Engineer: The target is adaptor protein MecA from Oscillospiraceae, possibly just one domain of it.
Target sequence: MFVLEIKRLSELEIKIILNEKDMRIMNISFTDFEKNSPRSEEFLSELMFILRETGLIKISEGNIEVDVALTGAGTINIYFRLPKGETRRTTELAIIAADPDELISKAAEIHKSYADKITKNGLYELPSGHALIFTIGYAHSTVAKKAQLKACTADSVLINKIKEYSPLVSDTPFDKLNFLS
Starting binder: MKKKKFSELTKEEIEEIVNKQIEKVGGVKFKKESIPADVLIKLGKLMGDLEYDEAVEMAEVLVQIAKKNPDIDLEKFIRRGYLKFMAKKAKQ

This is the structural model for those sequences.
């Protein structure tokens, strides 16, 4: 008999119901959740990982809300919610520089810190320089909090103009950085 | 032939079931050393209400976790196995 229940409430929300038996099996308690203990944080992280791995939650970075409700029936309800409204989980950024050495230096710095988050990139020729345009796996609000990324151009109108009207010089500029590093 | 619940199994029977599944998938075995009694009690409670076919399915989940994570600690092993099995059942 299965006691742990997983219910999809919407495209953006999943409810998990834990009873005392589930918690004993997994060595987690009501107190852990009440106090937001390190054990409860580890449990919620692993639960989220498994929900993503099995495909019950779409892959998303940094915007999943987790709510825990302690009930009087000896159960814990855990809600995983994607926020409504802004649905972008990625941001398109540009490094624009006239000096190719400055462009390479900034790109290397960003790649060193964020390589695992970069999904797309391209190098474009401008009349007096170059633009390295890349997609990073952070929402715009998260980008605004990171100094290296905040310094990049996030103007979508400008970026789209560059992509539409400027020659593409390389579709894998970050790969050259991997080769040299 | 009557199917046993996992909670009715001895330590040796539990090890045999898990090792057979590991051999079946050509993966990493549990070490031949004694499994601590508290781990076996947790596994027994985890699988205690499962029918035999479900217990085999749970063992397959545990084998895949062990194969991908050879150094996983046993508390994480049990927790991950339970969550992953329940997530698979929820998709069915």
């Amino acid at each position: 008999m299965f006691v742990l229940e997983i219910k999809r409430l919407s495209e953006l929300e999943i409810k998990i119901i834990l009873n005392e038996k589930d918690m004993r099996i997994m060595n987690i308690s009501f107190t852990d959740f009440e106090k937001n203990s390190p054990r409860s944080e580890e449990f919620l992280s692993e639960l989220m990982f498994i929900l993503r791995e099995t495909g019950l939650i779409k892959i998303s970075e940094g915007n999943i809300e987790v709510d825990v409700a302690l009930t009087g029936a000896g159960t814990i309800n855990i809600y995983f919610r994607l926020p409504k409204g802004e649905t972008r989980r990625t941001t398109e950024l540009a490094i624009i520089a006239a000096d190719p050495d400055e462009l390479i230096s900034k790109a290397a710095e960003i790649h060193k810190s964020y390589a695992d988050k970069i999904t797309k990139n391209g190098l474009y020729e401008l009349p007096s320089g170059h633009a390295l345009i890349f997609t990073i796996g952070y929402a715009h609000s998260t980008v605004a909090k990171k100094a290296q990324l905040k310094a990049c151009t996030a103007d979508s109108v400008l970026i789209n103009k560059i992509k539409e009207y400027s020659p593409l010089v390389s579709d894998t500029p970050f790969d050259k950085l991997n080769f040299l590093s | 032939m009557k199917k046993k619940k996992f909670s009715e199994l001895t330590k040796e029977e539990i090890e045999e079931i898990v090792n057979k599944q590991i051999e079946k998938v050509g993966g990493v075995k549990f070490k031949k050393e004694s499994i601590p009694a508290d781990v076996l009690i947790k596994l027994g409670k985890l699988m205690g209400d499962l029918e035999y076919d479900e217990a085999v399915e749970m063992a397959e989940v545990l084998v895949q976790i062990a194969k991908k994570n050879p150094d996983i600690d046993l508390e994480k092993f049990i927790r991950r196995g339970y969550l992953k099995f329940m997530a698979k059942k929820a998709k069915q």
Every structure and binding effect discussed here is computed; plausible as they may be, none has been measured.

Engineer: The first edit is serine in place of Ala90, near the end of the binder's helix 4, where the alanine rests against the target's Ile6. Does the binder become less sticky toward the target?

Analyst: Yes, less sticky, by a plain margin in the prediction. The starting design remains the best design so far. The model finds no dependable placement for Ser90, so there are no new contacts to read. Perhaps the added hydroxyl suits greasy Ile6 poorly.

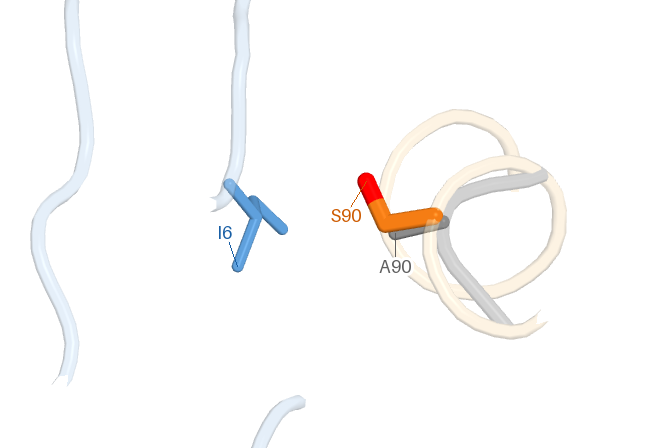
Serine in place of Ala90 near the target's Ile6, with the old side chain in gray, the new one in orange and the target's residues in blue. Throughout, dashed lines are the polar contacts of just the one model drawn; the discussion ignores those that don't recur across predictions.

Engineer: Next, lysine in place of Arg80, in the middle of helix 4. The arginine lies along the target's Glu46 and forms a salt bridge with it. Does the edit favour or disfavour binding?

Analyst: It is predicted to disfavour binding, plainly, so Arg80 stays. The pose is again too uncertain to show what Lys80 touches. Since lysine keeps the positive charge, charge alone is probably not enough here; arginine's larger, flatter head group may matter too.

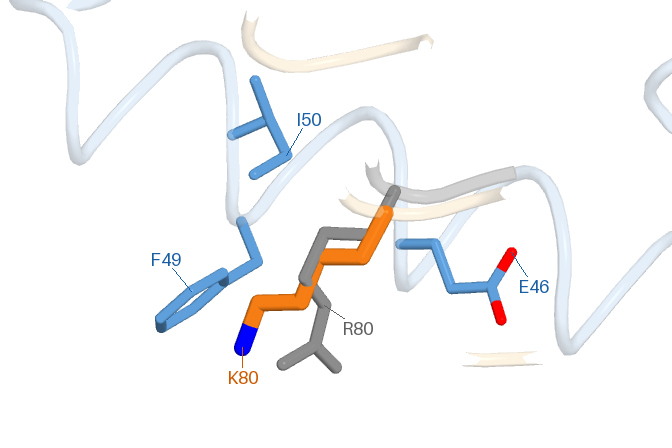
Lysine in place of Arg80, with the target's Glu46, Phe49 and Ile50.

Engineer: This round changes three helix 4 residues: aspartate in place of Glu75, tryptophan in place of Arg79 and histidine in place of Arg80. Glu75 hydrogen-bonds to the target's Asn27 and pairs with its Arg39. Arg79 forms salt bridges with Glu42 and Glu46 and lies against Met26 and Phe43. Arg80 pairs with Glu46. Weaker or stronger?

Analyst: Weaker, plainly, by the prediction; none of the three is kept. No trustworthy contacts emerge for the new residues. A likely factor is the loss of positive charge facing the target's acids, though the edits came together and can't be judged separately.

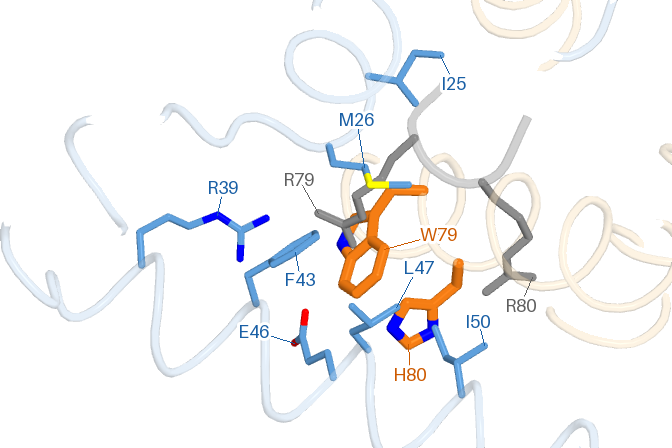
Tryptophan in place of Arg79 and histidine in place of Arg80, near the target's Met26, Arg39, Phe43 and Glu46.

Engineer: Now leucine in place of Tyr82, also on helix 4. The tyrosine touches the target's Leu4, Asp22, Ile25 and Met26, and hydrogen-bonds to Asp22. Is the edit likely to hurt the interaction?

Analyst: No, it is predicted to help, plainly, and becomes the best design so far. Leu82 sits against Ile25 and Met26, giving up the bond to Asp22. Elsewhere, the binder's Lys68 gains a salt bridge with the target's Glu53, and the backbone of Leu46 a hydrogen bond to Lys21, while Asp49 loses its salt bridge with Lys21. Probably a purely greasy side chain suits these greasy neighbours better.

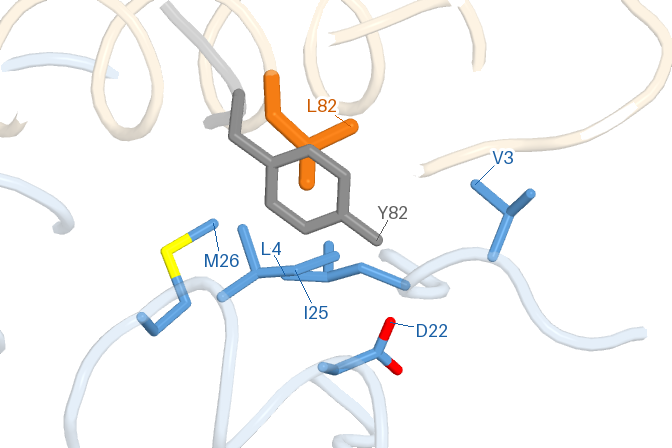
Leucine in place of Tyr82, with the target's Leu4, Asp22, Ile25 and Met26.

Engineer: Three phenylalanines come next, in place of Leu46 on helix 2 and of Arg80 and Lys84 on helix 4. Leu46 rests against the target's Ile25, and its backbone hydrogen-bonds to Lys21. Arg80 pairs with Glu46, and Lys84 with Glu53. Is binding preserved, improved or reduced?

Analyst: Reduced, by a large margin in the prediction, so the leucine-82 design stands. The phenylalanines have no reliable placement. Losing Arg80's charge opposite Glu46 may contribute, but the round can't separate the three.

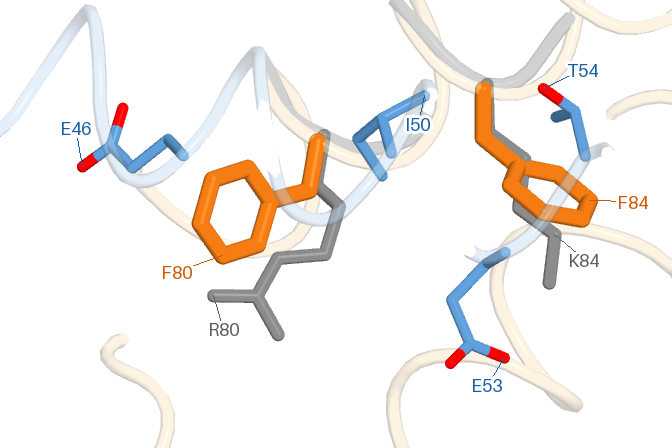
Phenylalanine in place of Arg80 and Lys84, near the target's Glu46, Ile50, Glu53 and Thr54.

Engineer: A single edit now: lysine in place of Arg79. In the best design so far, that arginine touches the target's Met26 and sits close to Arg39, a like charge. Does the binder become less sticky?

Analyst: Yes, much less sticky, according to the prediction, and Arg79 is retained. The model offers no firm position for Lys79. Both residues are positively charged, and the contacts don't explain so large a drop.

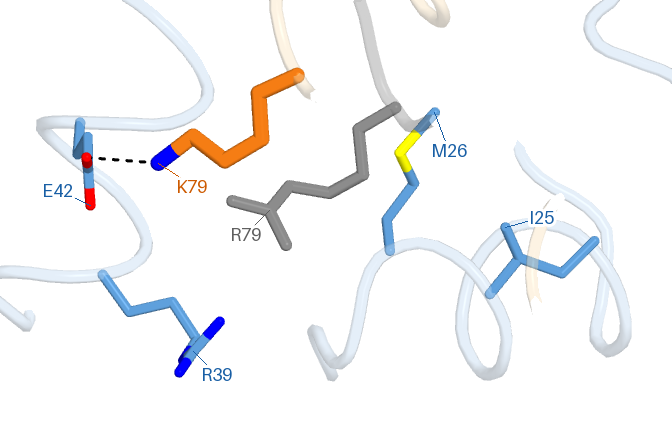
Lysine in place of Arg79, with the target's Ile25, Met26, Arg39 and Glu42.

Engineer: The next round puts leucine in place of Arg80, isoleucine in place of Leu83 and arginine in place of Lys91, all on helix 4. Arg80 pairs with the target's Glu46. Leu83 is buried against Leu4, Met26, Phe43, Glu46 and Ile50. Lys91 hydrogen-bonds to the backbone of Thr54 and touches Leu56. Does this favour or disfavour binding?

Analyst: It strongly disfavours binding in the prediction, and the best design so far is unchanged. The new contacts can't be read with confidence. Leucine can't replace Arg80's salt bridge, which may be part of the cause, but the edits share the blame.

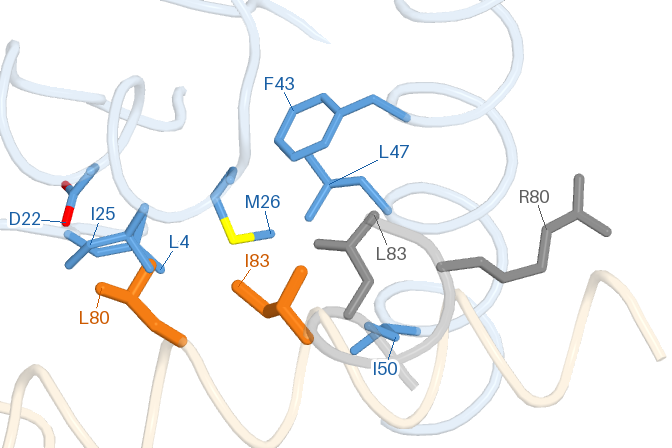
Isoleucine in place of Leu83 and leucine in place of Arg80, near the target's Leu4, Met26, Phe43 and Ile50.

Engineer: Then alanine in place of Lys68 on helix 3, with asparagine in place of Lys76 and histidine in place of Arg79 on helix 4. Lys68 forms a salt bridge with the target's Glu53, Lys76 only grazes Glu42 and Glu46, and Arg79 touches Met26. Weaker or stronger?

Analyst: Weaker, and by a lot, in the prediction; all three are dropped. The modelled pose is too unsure to list contacts. Alanine has no charge to offer Glu53, a possible reason, though not one this round can isolate.

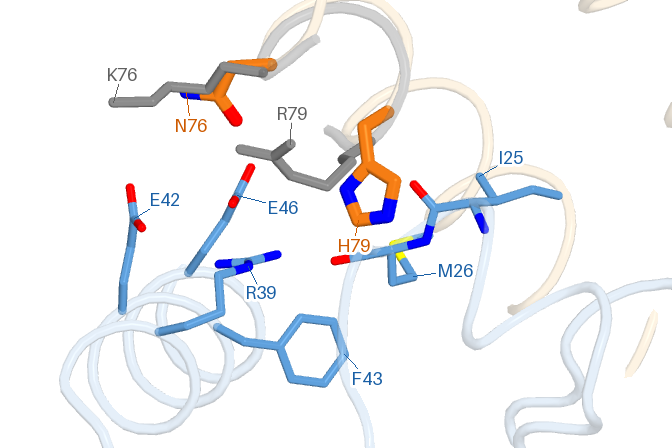
Histidine in place of Arg79 and asparagine in place of Lys76, laid onto the earlier design's pose, near the target's Met26, Arg39, Glu42 and Glu46.

Engineer: Next, methionine in place of Lys68, glutamate in place of Lys84 and serine in place of Ala90. Both lysines pair with the target's Glu53, and Ala90 rests on Ile6. Is this likely to hurt the interaction?

Analyst: Yes, it is predicted to hurt it badly, so the three originals stay. No clear contacts come out of the model. Glu84 would bring a negative charge toward Glu53, which probably repels, but its share of the loss is unknown.

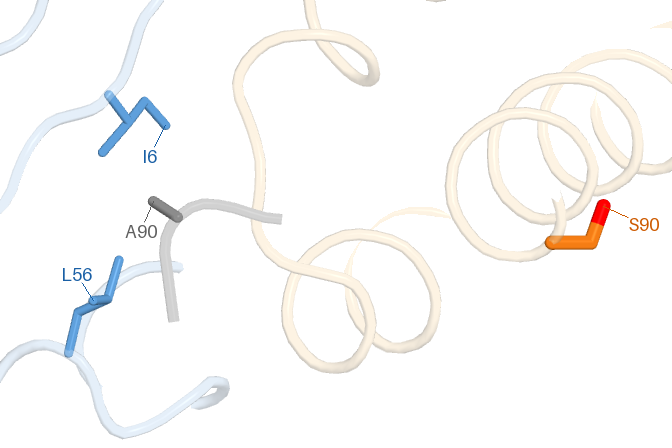
Serine in place of Ala90, laid onto the earlier design's pose, with the target's Ile6 and Leu56.

Engineer: Another single edit: lysine in place of Met86 on helix 4. The methionine lies against the target's Val3, Leu4 and Ile6. Is binding preserved, improved or reduced?

Analyst: Reduced, greatly, in the prediction, and Met86 is kept. Lys86 gets no settled placement on this design, so the contacts can't say why.

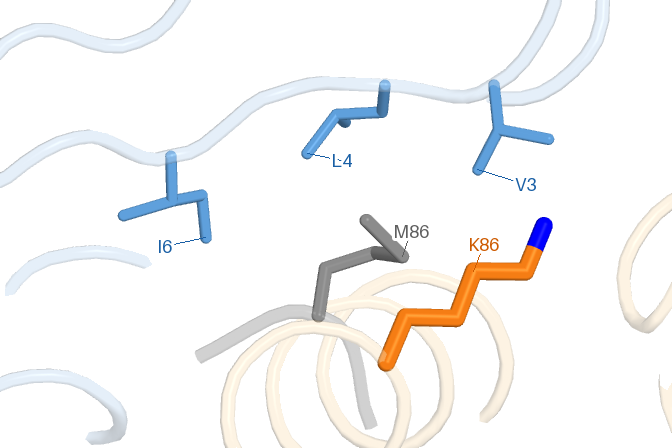
Lysine in place of Met86, laid onto the earlier design's pose, with the target's Val3, Leu4 and Ile6.

Engineer: This round combines lysine in place of Arg79, methionine in place of Lys84 and lysine in place of Met86. Arg79 touches the target's Met26, Lys84 pairs with Glu53, and Met86 covers Val3, Leu4 and Ile6. Does the binder become less sticky?

Analyst: No, it becomes far stickier in the prediction, and this is the new best design so far. Lys79 touches Met26 and hydrogen-bonds to its backbone. Met84 lies against Ile50, Glu53 and Thr54. Lys86 reaches Phe2, Val3 and Leu4, with a hydrogen bond to Val3's backbone. Arg80 also gains contact with Phe49. The lysines at 79 and 86 each failed alone, so the gain comes from the combination or from Met84, which was not tested by itself. Met84's greasy side chain probably suits Ile50.

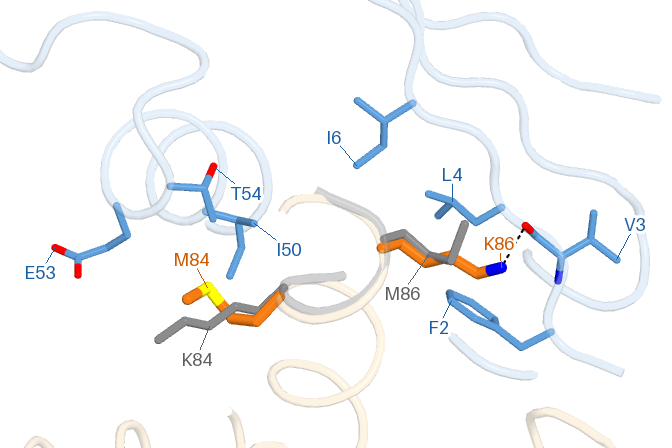
Lysine in place of Met86 and methionine in place of Lys84, near the target's Phe2, Val3, Leu4, Ile50 and Glu53.

Engineer: Now three loop edits: leucine in place of Phe6, asparagine in place of Ile35 and serine in place of Asp73. None of the old residues has a steady contact with the target. Does the round favour or disfavour binding?

Analyst: It plainly favours binding in the prediction, and all three are carried forward. The new residues don't touch the target steadily either, so the contacts leave the gain unexplained. An effect on the binder's own fold is possible, but nothing here shows it.

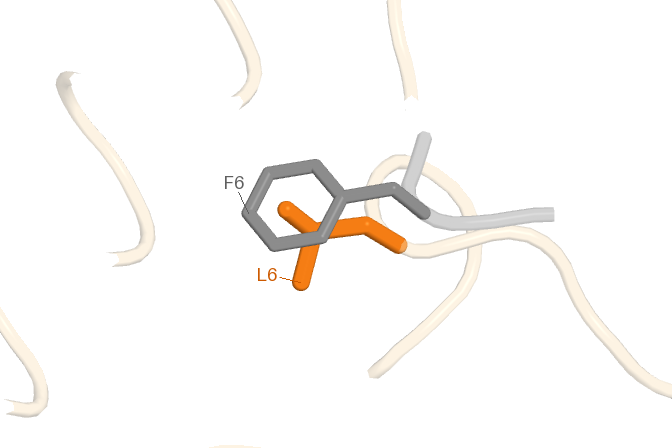
Leucine in place of Phe6, with no target residue close enough to be drawn.

Engineer: Back to helix 4, with methionine in place of Leu82, glutamate in place of Lys88 and serine in place of Lys91. Leu82 rests on the target's Phe2 and Met26, Lys88 just brushes Thr54, and Lys91 hydrogen-bonds to Thr54's backbone while touching Leu56. Weaker or stronger?

Analyst: Much weaker, by the prediction, so the loop-edited design stays in front. Met82 meets Val3, Ile25 and Met26, Glu88 touches Thr54, and Ser91 keeps only Leu56. Lys79 also loses its hydrogen bond to Met26's backbone. Serine is probably too short to replace Lys91's bond, though the other edits may matter as much.

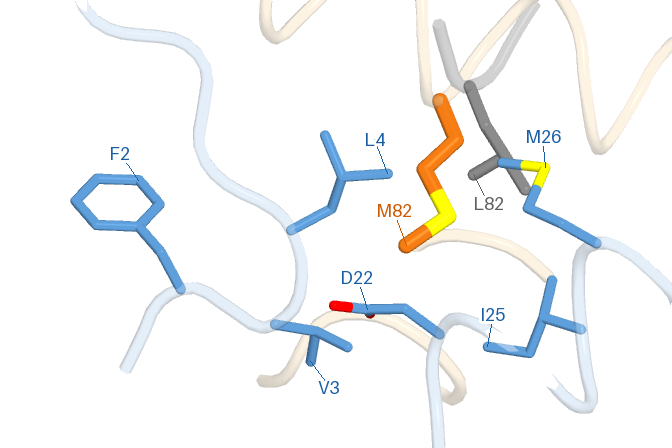
Methionine in place of Leu82, with the target's Phe2, Val3, Ile25 and Met26.

Engineer: Next come leucine in place of Lys79, glutamate in place of Leu82 and tyrosine in place of Leu83. Lys79 touches the target's Met26 and bonds to its backbone, Leu82 covers Phe2 and Met26, and Leu83 fills in against Leu4, Met26, Leu47 and Ile50. Is this likely to hurt the interaction?

Analyst: Yes, severely, by the prediction; nothing is carried over. The contacts of the new residues are unresolved. A negative charge at 82 probably sits badly beside Phe2 and Met26, but the trio can't be untangled.

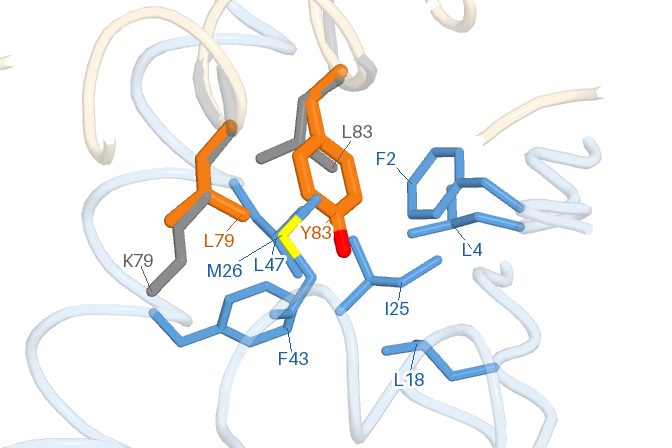
Tyrosine in place of Leu83 and leucine in place of Lys79, laid onto the earlier design's pose, near the target's Leu4, Met26, Phe43 and Leu47.

Engineer: Now serine in place of Lys86, phenylalanine in place of Lys88 and arginine in place of Lys91. Lys86 touches the target's Phe2 and Val3 and bonds to Val3's backbone. Lys88 has only a marginal contact with Thr54, while Lys91 bonds to Thr54's backbone and touches Leu56. Is binding preserved, improved or reduced?

Analyst: Reduced, heavily, in the prediction, and the three lysines remain. Ser86 bonds to Leu4's backbone and touches Ile6, Phe88 meets Thr54, and Arg91 keeps the bond to Thr54's backbone. Leu46 loses Ile25, and Lys79 its bond to Met26's backbone. Short Ser86 no longer covers Phe2 and Val3, perhaps part of the cause.

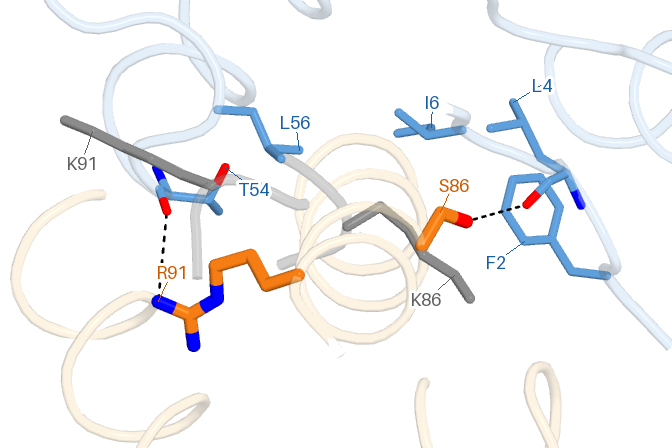
Serine in place of Lys86 and arginine in place of Lys91, with the old binder laid onto the new pose, near the target's Phe2, Leu4, Ile6, Thr54 and Leu56.

Engineer: This round has valine in place of Leu46, glutamate in place of Arg80 and phenylalanine in place of Leu83. Leu46 touches the target's Ile25 and shares a backbone-to-backbone hydrogen bond with Phe2. Arg80 pairs with Glu46 and touches Phe49, and Leu83 lies against Leu4, Met26, Leu47 and Ile50. Does the binder become less sticky?

Analyst: Yes, far less sticky, in the prediction, so the best design so far holds. No new contact can be trusted. Glu80 would face the target's Glu46, and like charges repel; that is a likely contributor, not a proven one.

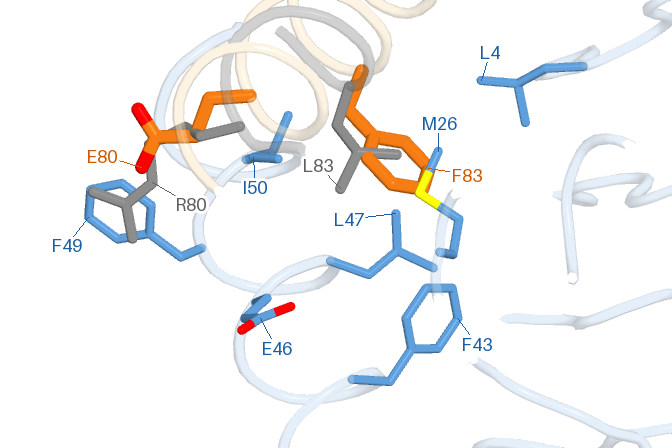
Phenylalanine in place of Leu83 and glutamate in place of Arg80, near the target's Met26, Glu46, Phe49 and Ile50.

Engineer: Next, glutamate in place of the binder's Leu46, methionine in place of Lys79 and tyrosine in place of Leu82. Leu46 touches the target's Ile25 and bonds backbone to backbone with Phe2, Lys79 holds Met26, and Leu82 covers Phe2 and Met26. Does this favour or disfavour binding?

Analyst: It plainly disfavours binding in the prediction, and the edits are set aside. The binder's Glu46 still touches Ile25 but loses the bond with Phe2. Met79 meets Met26, Phe43 and the target's Glu46, while Tyr82 bonds to Asp22 and touches Ile25 and Met26. Met84 loses Glu53 and Thr54, and Lys86 its bond to Val3's backbone. Those losses may outweigh the new contacts.

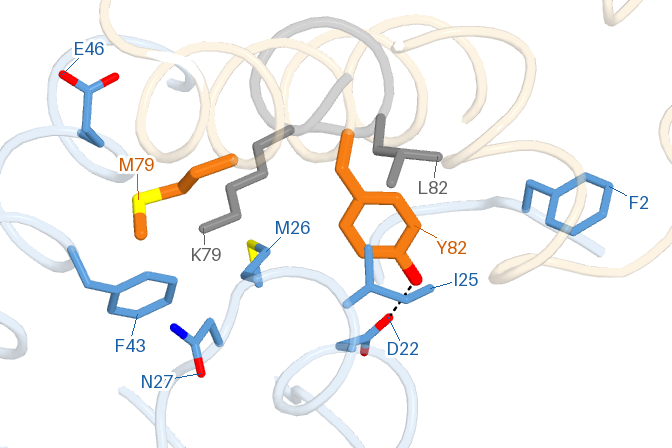
Tyrosine in place of Leu82 and methionine in place of Lys79, with the target's Phe2, Asp22, Ile25, Met26 and Phe43.

Engineer: And tyrosine in place of Leu83 by itself? The leucine rests among the target's Leu4, Met26, Leu47 and Ile50. Weaker or stronger?

Analyst: Weaker, by a large margin in the prediction, and Leu83 stays. Tyr83 has no dependable pose. Tyrosine is bulkier than leucine and carries a polar hydroxyl, either of which may be unwelcome among these greasy residues.

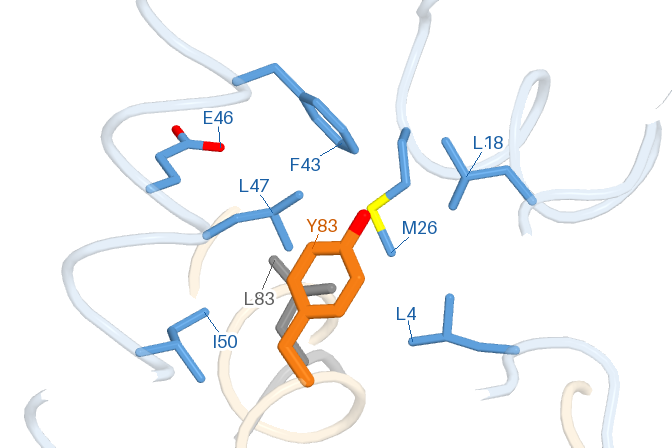
Tyrosine in place of Leu83, with the target's Leu4, Met26, Phe43, Leu47 and Ile50.

Engineer: Which design finishes as the best, and what does this target want from a binder?

Analyst: The best overall is the design that took the three loop edits, predicted to bind far better than the starting one.
Final binder: MKKKKLSELTKEEIEEIVNKQIEKVGGVKFKKESNPADVLIKLGKLMGDLEYDEAVEMAEVLVQIAKKNPDISLEKFIKRGLLMFKAKKAKQ

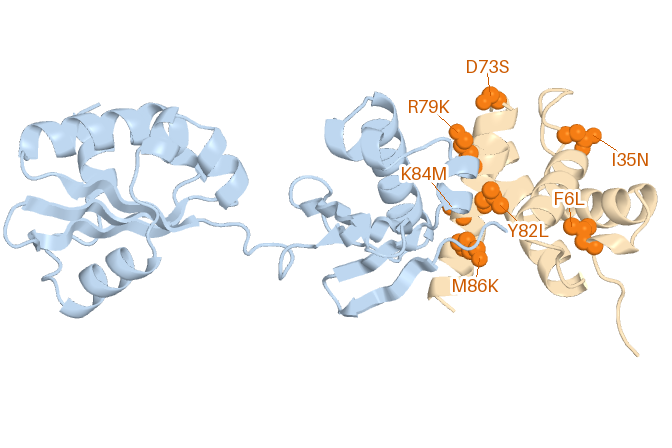
The whole final complex, with the target in pale blue, the binder in pale orange and the side chains that differ from the start as orange spheres.

Analyst: The predictions favor a mostly greasy helix 4 face, framed by well-placed positive charges. Position 83 wants leucine: tyrosine fails there alone, and isoleucine and phenylalanine appear only in losing groups. Position 82 favors leucine over tyrosine, and glutamate or methionine there came only with losses. Position 90 favors small, greasy alanine over serine.

Position 80 wants arginine facing the target's Glu46. Lysine fails alone, and every group that replaced this arginine lost. Lys68, opposite Glu53, and Lys91, at Thr54's backbone, look worth keeping, as does Leu46 on helix 2, though their replacements were tested only in groups.

Lys79, Met84 and Lys86 are best treated as a set, since either lysine alone was predicted to hurt the earlier design. Avoid negative charge facing Glu46 or Glu53, and avoid judging an edit apart from its neighbours. The loop gains show that positions away from the interface can matter too, for reasons the contacts don't reveal.